# Minibinder mutants against a Segniliparus glyoxalase-family protein

The target is a glyoxalase/bleomycin resistance protein/dioxygenase from Segniliparus.

Target sequence: MNAPGREAAAPWPTLVYEDAKAAVVFFARSFGFTPATLVGSGERVLRAELVWKGGGVAVVFSASETDQEGARSLSLVAESAQEVQELYARAVAAGARSVAAPHDDEDGSRCFRVADPAGVLWCFRSEGTAAAQEPQIFDDGSEEVPQPPPAHACAE

Starting binder sequence: PEEFHLKFNGRPDFSAEEAEAQYEEKMAKAARIFGKDENDEDNQILLELIRAMIERAYEEFLRRQ

Backbone model:
Amino acid sequence: MNAPGREAAAPWPTLVYEDAKAAVVFFARSFGFTPATLVGSGERVLRAELVWKGGGVAVVFSASETDQEGARSLSLVAESAQEVQELYARAVAAGARSVAAPHDDEDGSRCFRVADPAGVLWCFRSEGTAAAQEPQIFDDGSEEVPQPPPAHACAE
Amino acid sequence: PEEFHLKFNGRPDFSAEEAEAQYEEKMAKAARIFGKDENDEDNQILLELIRAMIERAYEEFLRRQ
């Protein structure tokens, strides 16, 4: 639920893919996510902890390692509307499917939505007018009342 | 198949020598696992990501010394 700014007991969303290695590579190409931990056997990736801009994004599992049905959507906050535009172009070039091209939301933020090759939805948005914050991660697998991310705590 | 756990663990009680040994071990392991075939694009990209991860963590450990 929370976006970590440093090592904390933040609950990172879980994502599950048939080919976790391919997923990690795709995320690096599309969004610039990088691994903080990579666990596997042979050349197979079984689990990866992914970070972006120093904060946790998700734990990726190979489907062989879990019966969980991982999150089906995630939302992240980019640093600017320009970065949102750049991420969209990068993601589409890397093979993401456009679901909603960059547009302005009611709060003045710029946002887009894409689907990755496994159908997981990714929403990236700029910060609204007042909230200059580090990127935050929300687990959209069960859309609860989104607390407006006020002064967003990354890890909670 | 060889199991791996690639994470640089910069524990505060490591000496500089222990940290350097871990750095070299993790770098060599990553290259052995993912660097075998230069034509494997996914492995080559992943290797670069792992190297950057290990290098950044090691540099951060050194700054905290």

All structures are computer models, and every effect on binding is a prediction drawn from them rather than a measurement.

## L6M and E41Q

The first mutant changes the binder at L6M and E41Q and is predicted to bind about as well as the starting design, which remains the reference. M6, in the N-terminal loop, keeps the backbone hydrogen bond to target L38, a bond that needs no particular side chain. Q41, in helix 2, gives up the salt bridge to target R29. Binder F8 gains a backbone bond to target A36, which may compensate.

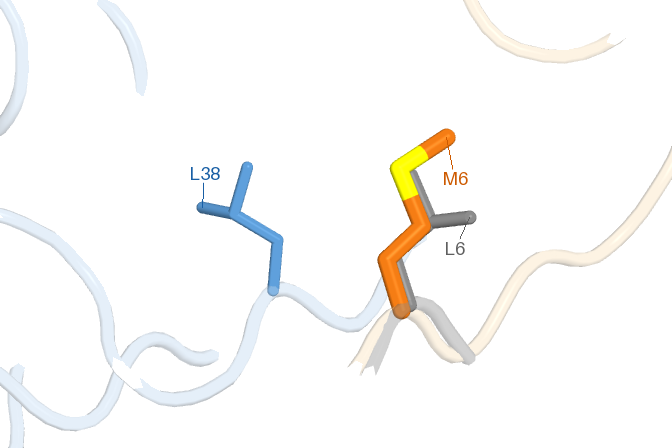
L6M beside target L38, with the old side chain gray, the new one orange and target residues blue. Throughout, dashed lines are the polar contacts of just the one model drawn; the text counts only contacts that most of the models share.

## H5S and M53L

H5S with M53L is predicted to impair binding severely. Loop residue H5 packs against target V39, whereas S5 hydrogen-bonds to the backbone of target A36. In helix 2, M53 lies on target P35 and A36, but L53 meets T34 instead. Binder F4 and L46 also lose packing. Branched leucine may fit this strand less well than flexible methionine, although either change could be responsible.

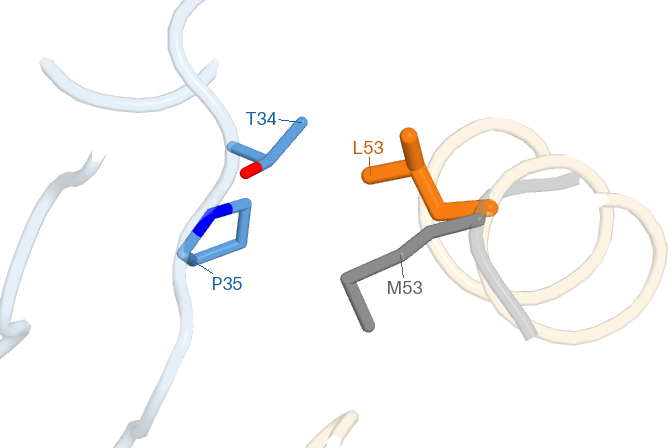
M53L with target T34 and P35, the old binder overlaid on the new pose.

## E41N and I45V

E41N and I45V, both in helix 2, are predicted to be harmless, and the reference stays. N41 only grazes target R29 where glutamate forms a salt bridge. The shorter V45 keeps its contact with target V25 but no longer reaches R29. Together with E41Q, this suggests that the salt bridge from position 41 is dispensable.

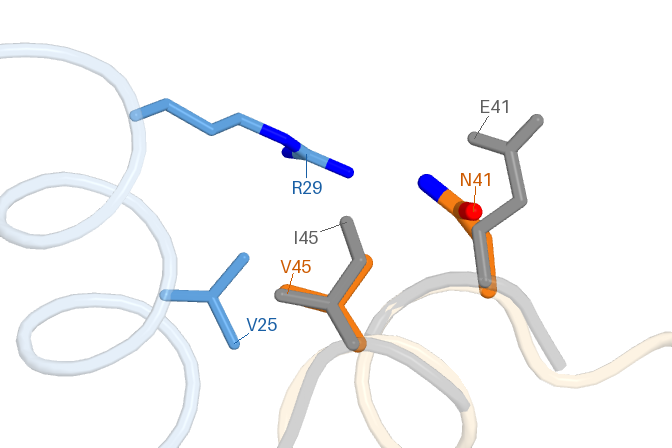
I45V and E41N with target V25 and R29.

## E3L and F4W

With E3L and F4W, the modelled interface is essentially unchanged in quality. Like E3, L3 makes only glancing contact. W4 preserves the packing along target L38 to S41 and the backbone bond to G40. It adds a hydrogen bond to the backbone of target G42 while binder E2 loses its own, so the net effect may be a simple exchange.

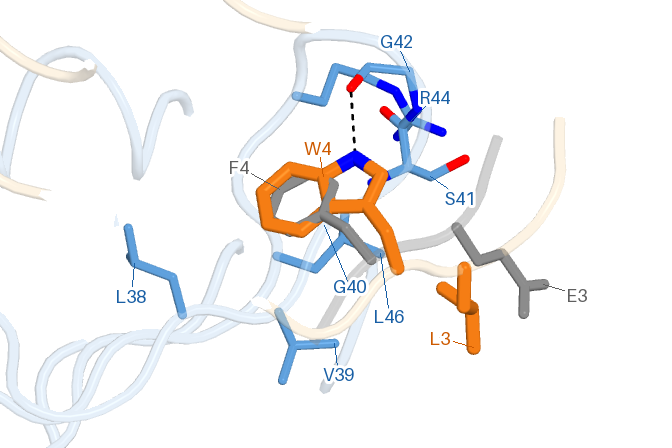
F4W and E3L with target L38 to G42, R44 and L46.

## K7L and D42F

The mutant carrying K7L and D42F is expected to be a much weaker binder. Loop residue 7 moves from target T37 to A36. In helix 2, F42 covers target K21 and A22 as well as the V25 that D42 contacts. The pose shifts, and binder F4 loses its backbone bond to target G40, while binder E2 switches from G42 to G40. The bulky ring may displace the binder, though K7L could also contribute.

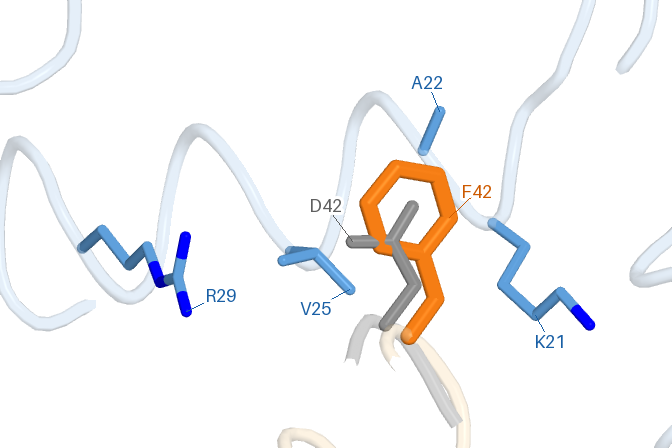
D42F with target K21, A22, V25 and R29.

## P1N and F4Q

P1N with F4Q comes out level with the reference in the prediction. N1 loses the faint contact that proline has with the target, and Q4 gives up both the packing and the backbone bond of F4. The binder shifts so that its L6 pairs with target G40 instead of L38, and its M53 reaches target T37. This alternative pairing may explain why losing the ring costs so little.

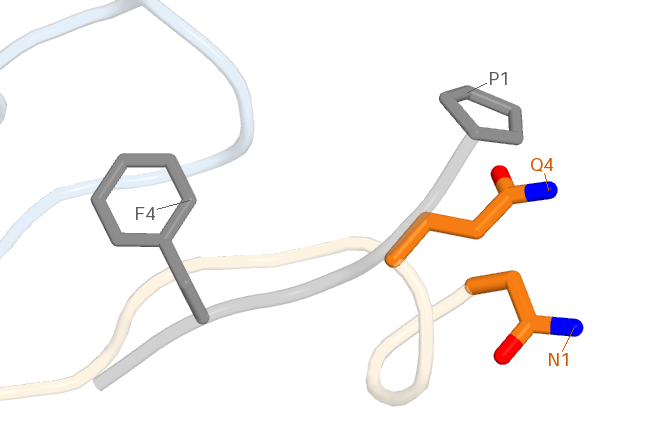
F4Q and P1N, the old binder overlaid on the new pose, with no target residue near enough to draw.

## L6V and D40K

L6V and D40K together are predicted to have little effect on binding. V6 bonds to the backbone of target G40 rather than L38 and packs there, while binder F4 loses its packing on target L38 to G40. In the loop before helix 2, K40 turns a like-charge approach to target E43 into a salt bridge. That favorable chemistry brings no net gain, perhaps because the lost packing offsets it.

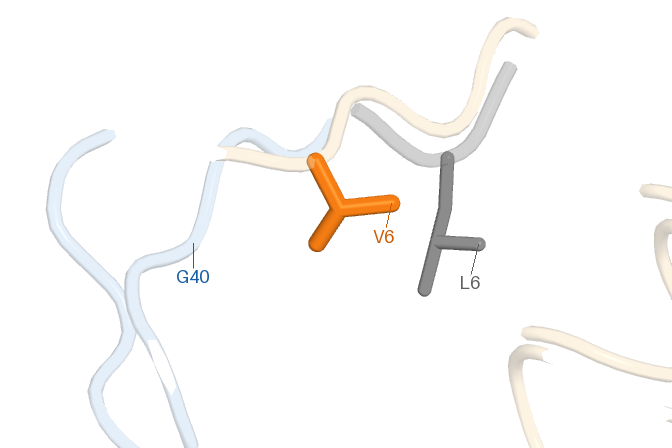
L6V with target G40, the old binder overlaid on the new pose.

## E2P and F4Q

The combination of E2P and F4Q is predicted to be harmless but is not kept. P2, which has no amide hydrogen to donate, loses the backbone bond to target G42. Q4 merely brushes target G40 to G42, and binder M53 again picks up target T37. An aromatic residue at position 4 therefore appears optional, despite its extensive packing.

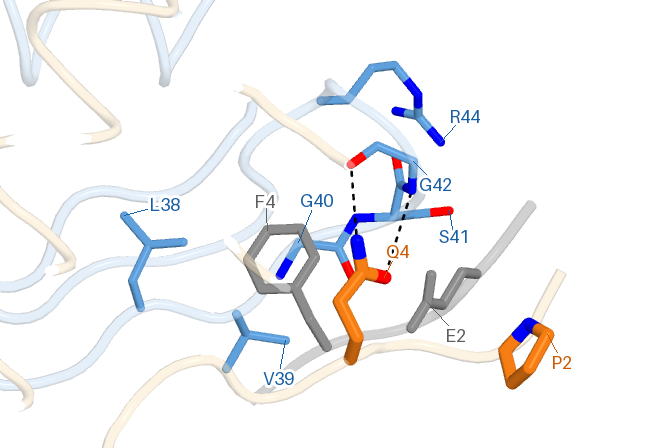
F4Q and E2P with target L38 to G42 and R44.

## E2D and F34L

E2D with F34L comes out behind in the prediction. D2 loses the backbone bond to target G42. In helix 1, F34 rests on target L38 and E43, whereas L34 scarcely reaches E43, and binder F4 also leaves target L38 and V39. Since earlier mutants lose the position 2 bond without harm, the smaller side chain at 34 is the likelier cause.

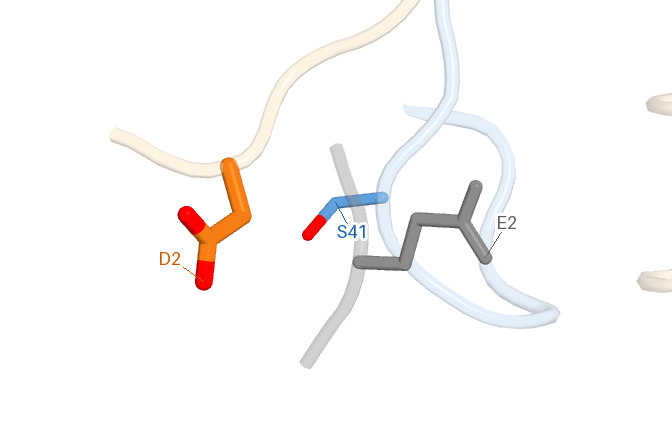
E2D with target S41, the old binder overlaid on the new pose.

## L46F and L49F

When L46F and L49F enlarge the binding face of helix 2, the modelled interface deteriorates. F46 keeps target K21 and gains V24, V25 and V45, but leaves L38. F49 trades target A28 and P35 for V25. Both rings thus settle toward the target helix and away from its strand, suggesting that the added bulk disturbs the fit between them.

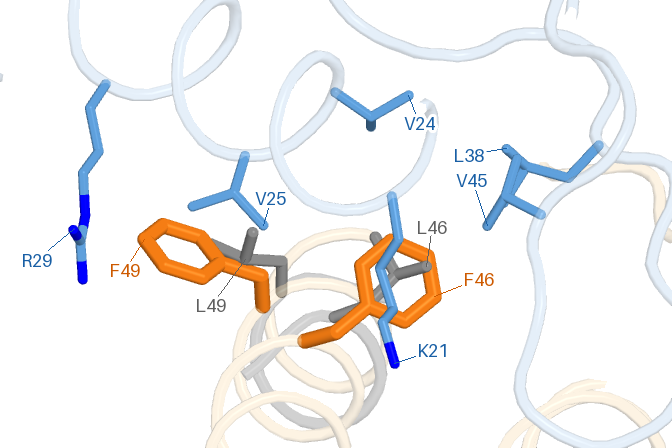
L46F and L49F with target K21, V24, V25, R29, L38 and V45, the old binder overlaid on the new pose.

## H5F and F34M

H5F with F34M is predicted to be very harmful. F5 adds target T37 to the existing V39 contact, while M34 retains target E43 but loses L38. Binder D40 and D42 both gain contacts with target K21. These contacts do not readily explain so large a drop, although this is again an unfavorable mutant without a ring at position 34.

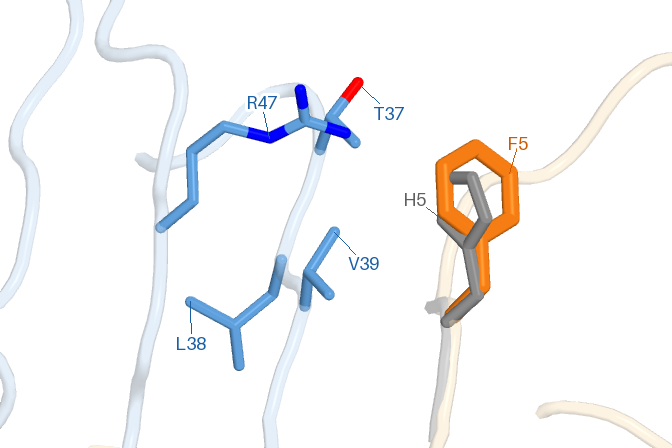
H5F with target T37, L38, V39 and R47.

## E3P and F34Y

E3P with F34Y is predicted to improve binding, and this mutant becomes the reference. P3 packs on target L46, where E3 has only marginal contacts nearby, and may stiffen the loop. Y34 leaves target L38 but stays on E43 and gains a hydrogen bond to the backbone of R44, plausibly through its hydroxyl. The N-terminus also rearranges: binder P1 engages target S41 and G42, while binder F4 leaves L38 and V39. Either change, or both, may supply the gain.

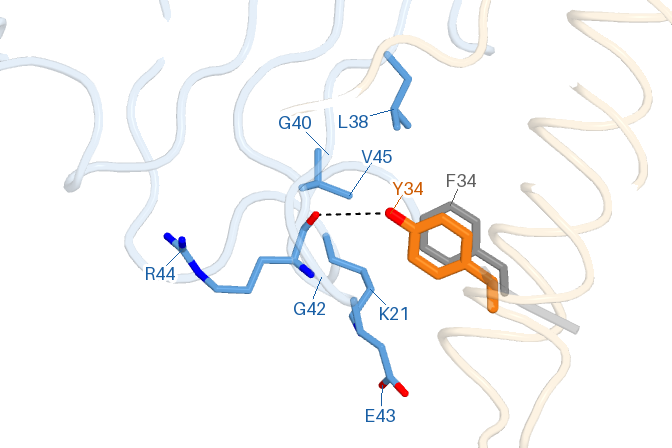
F34Y with target K21, L38, G40 and G42 to V45.

## P3Y and Y34E

Changing those same positions to give P3Y and Y34E yields a mutant expected to be a far weaker binder. Y3 keeps target L46 and adds V39, but E34 makes no lasting contact. A carboxylate here lacks the ring's packing surface and is probably repelled by target E43. Binder I33 also loses target E43, and binder P1 releases S41 and G42.

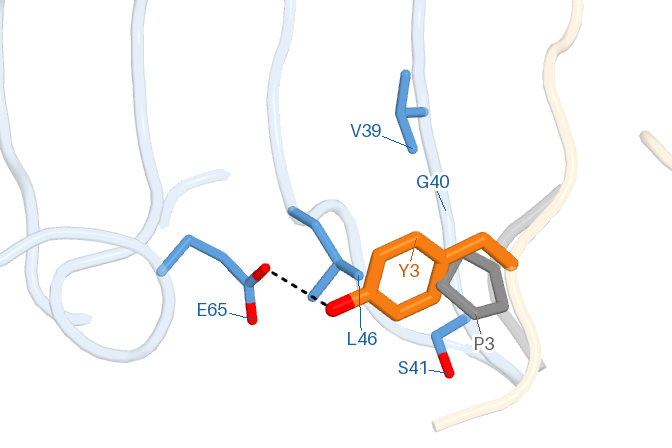
P3Y with target V39 to S41, L46 and E65.

## Y34F and L49F

With Y34F and L49F, the modelled interface deteriorates sharply. F34 returns to target L38, losing the E43 packing and the R44 hydrogen bond, and binder P3 leaves target L46 despite being unchanged. F49 keeps target A28 and P35 and adds T34. The missing hydroxyl may matter, but both mutants containing L49F fare poorly, so crowding at position 49 is also plausible.

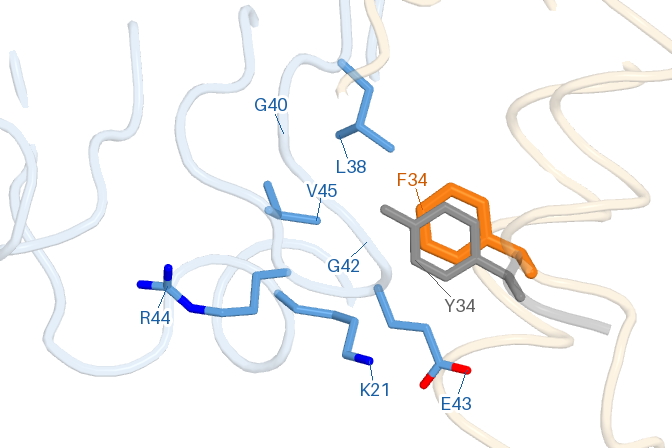
Y34F with target K21, L38, G40 and G42 to V45.

## P1Q and R51Q

P1Q and R51Q are predicted to leave binding much as it is. Q1 keeps the backbone hydrogen bond to target S41 and replaces packing on G42 with a hydrogen bond to its backbone. Position 51, in helix 2, has no stable target contact as either arginine or glutamine. Both sites appear tolerant, and the reference is retained.

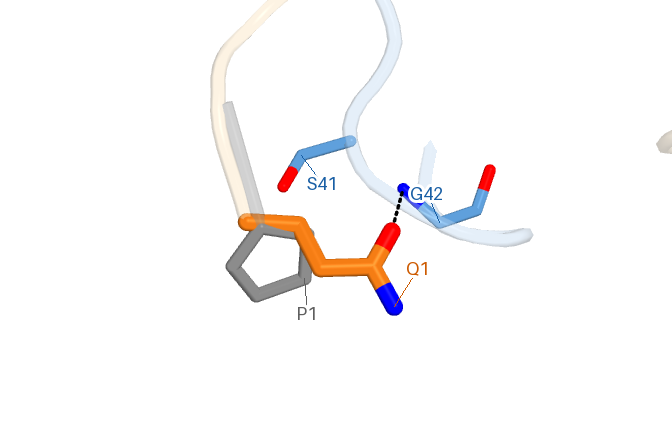
P1Q with target S41 and G42.

## F4W and K7Y

F4W with K7Y is expected to bind about as strongly as the reference. W4 keeps the backbone bond to target G40, shifts its packing toward L38 and V39, and hydrogen-bonds to the G42 backbone. Y7 lies on target T37, as lysine does. Binder Y34 switches its hydrogen bond from the backbone of target R44 to that of E43, so the larger residues seem to redistribute contacts without benefit.

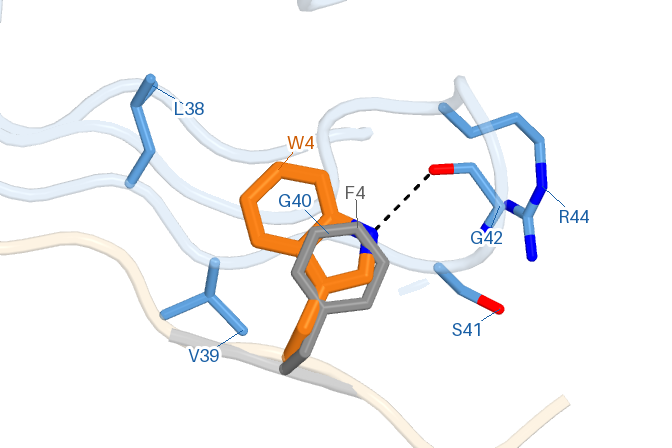
F4W with target L38 to G42 and R44.

## H5N and I45V

H5N with I45V comes out ahead in the prediction and becomes the reference. N5 packs on target V39, as histidine does, while V45 keeps target V25 and loses R29. Binder F4 stops packing on target G42. Nothing in these contacts clearly accounts for the gain. The earlier neutral result for I45V hints at a role for N5, but that mutant has a different background and a different accompanying change.

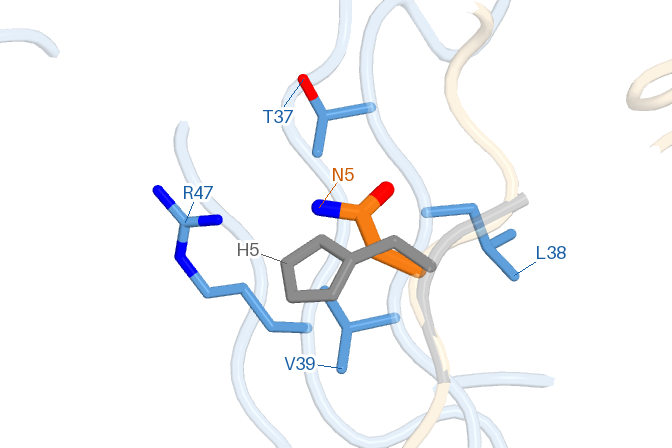
H5N with target T37, L38, V39 and R47.

## F4Y and L46V

F4Y and L46V are predicted to be harmless, with no advantage over the reference. Y4 retains the contacts of phenylalanine and adds packing and a hydrogen bond at target G42. The smaller V46 still reaches target K21. Binder Y34 loses its bond to target R44, which may cancel any gain and suggests that this bond is not indispensable.

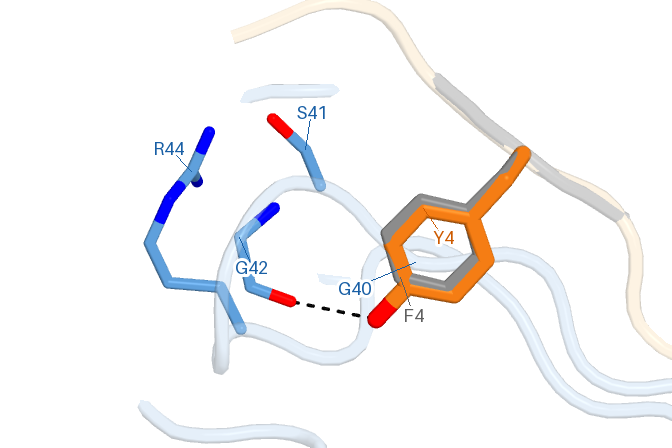
F4Y with target G40 to G42 and R44.

## Final design and target preferences

The best design carries E3P, H5N, F34Y and I45V. It is predicted to bind better than the starting design, and its interface is modelled with confidence.

Final sequence: PEPFNLKFNGRPDFSAEEAEAQYEEKMAKAARIYGKDENDEDNQVLLELIRAMIERAYEEFLRRQ

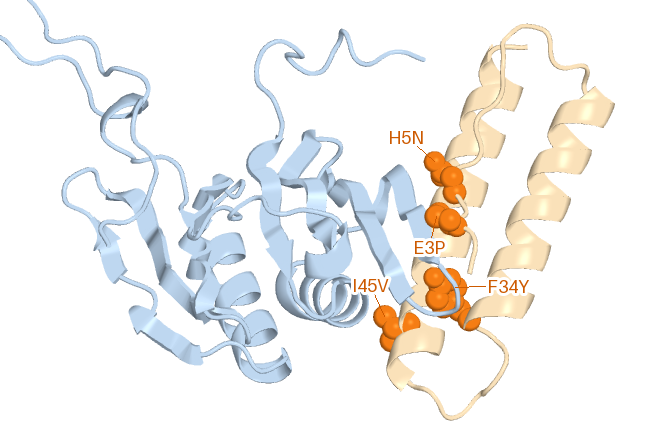
The final complex, with the target pale blue, the binder pale orange and side chains that differ from the start as orange spheres.

The predictions favor an N-terminal loop that runs along the target strand, with backbone bonds from binder positions 4 and 6 to target G40 and L38. Side chains at 1, 4 and 6 can vary, consistent with a pairing that relies on the backbone. The preferred loop has proline at 3, against target L46, and asparagine at 5, against target V39. Mutants with serine or phenylalanine at 5 fare much worse.

In helix 1, the predictions favor an aromatic residue at 34, preferably tyrosine, beside target E43 and R44. Mutants with leucine, methionine or glutamate there all fall behind. Nearby, binder K36 forms a salt bridge with target E43, and binder N43 hydrogen-bonds to target K21 and E43, though neither position is varied.

Helix 2 appears to need moderately sized hydrophobic side chains: binder V45 on target V25, L46 on K21, L49 on A28 and P35, I50 on L38, and M53 along P35 to L38. The predictions argue against phenylalanine at 42, 46 or 49 and leucine at 53, while salt bridges from 40 or 41 bring no evident benefit. Because every mutant carries two changes, these preferences for individual positions remain inferences.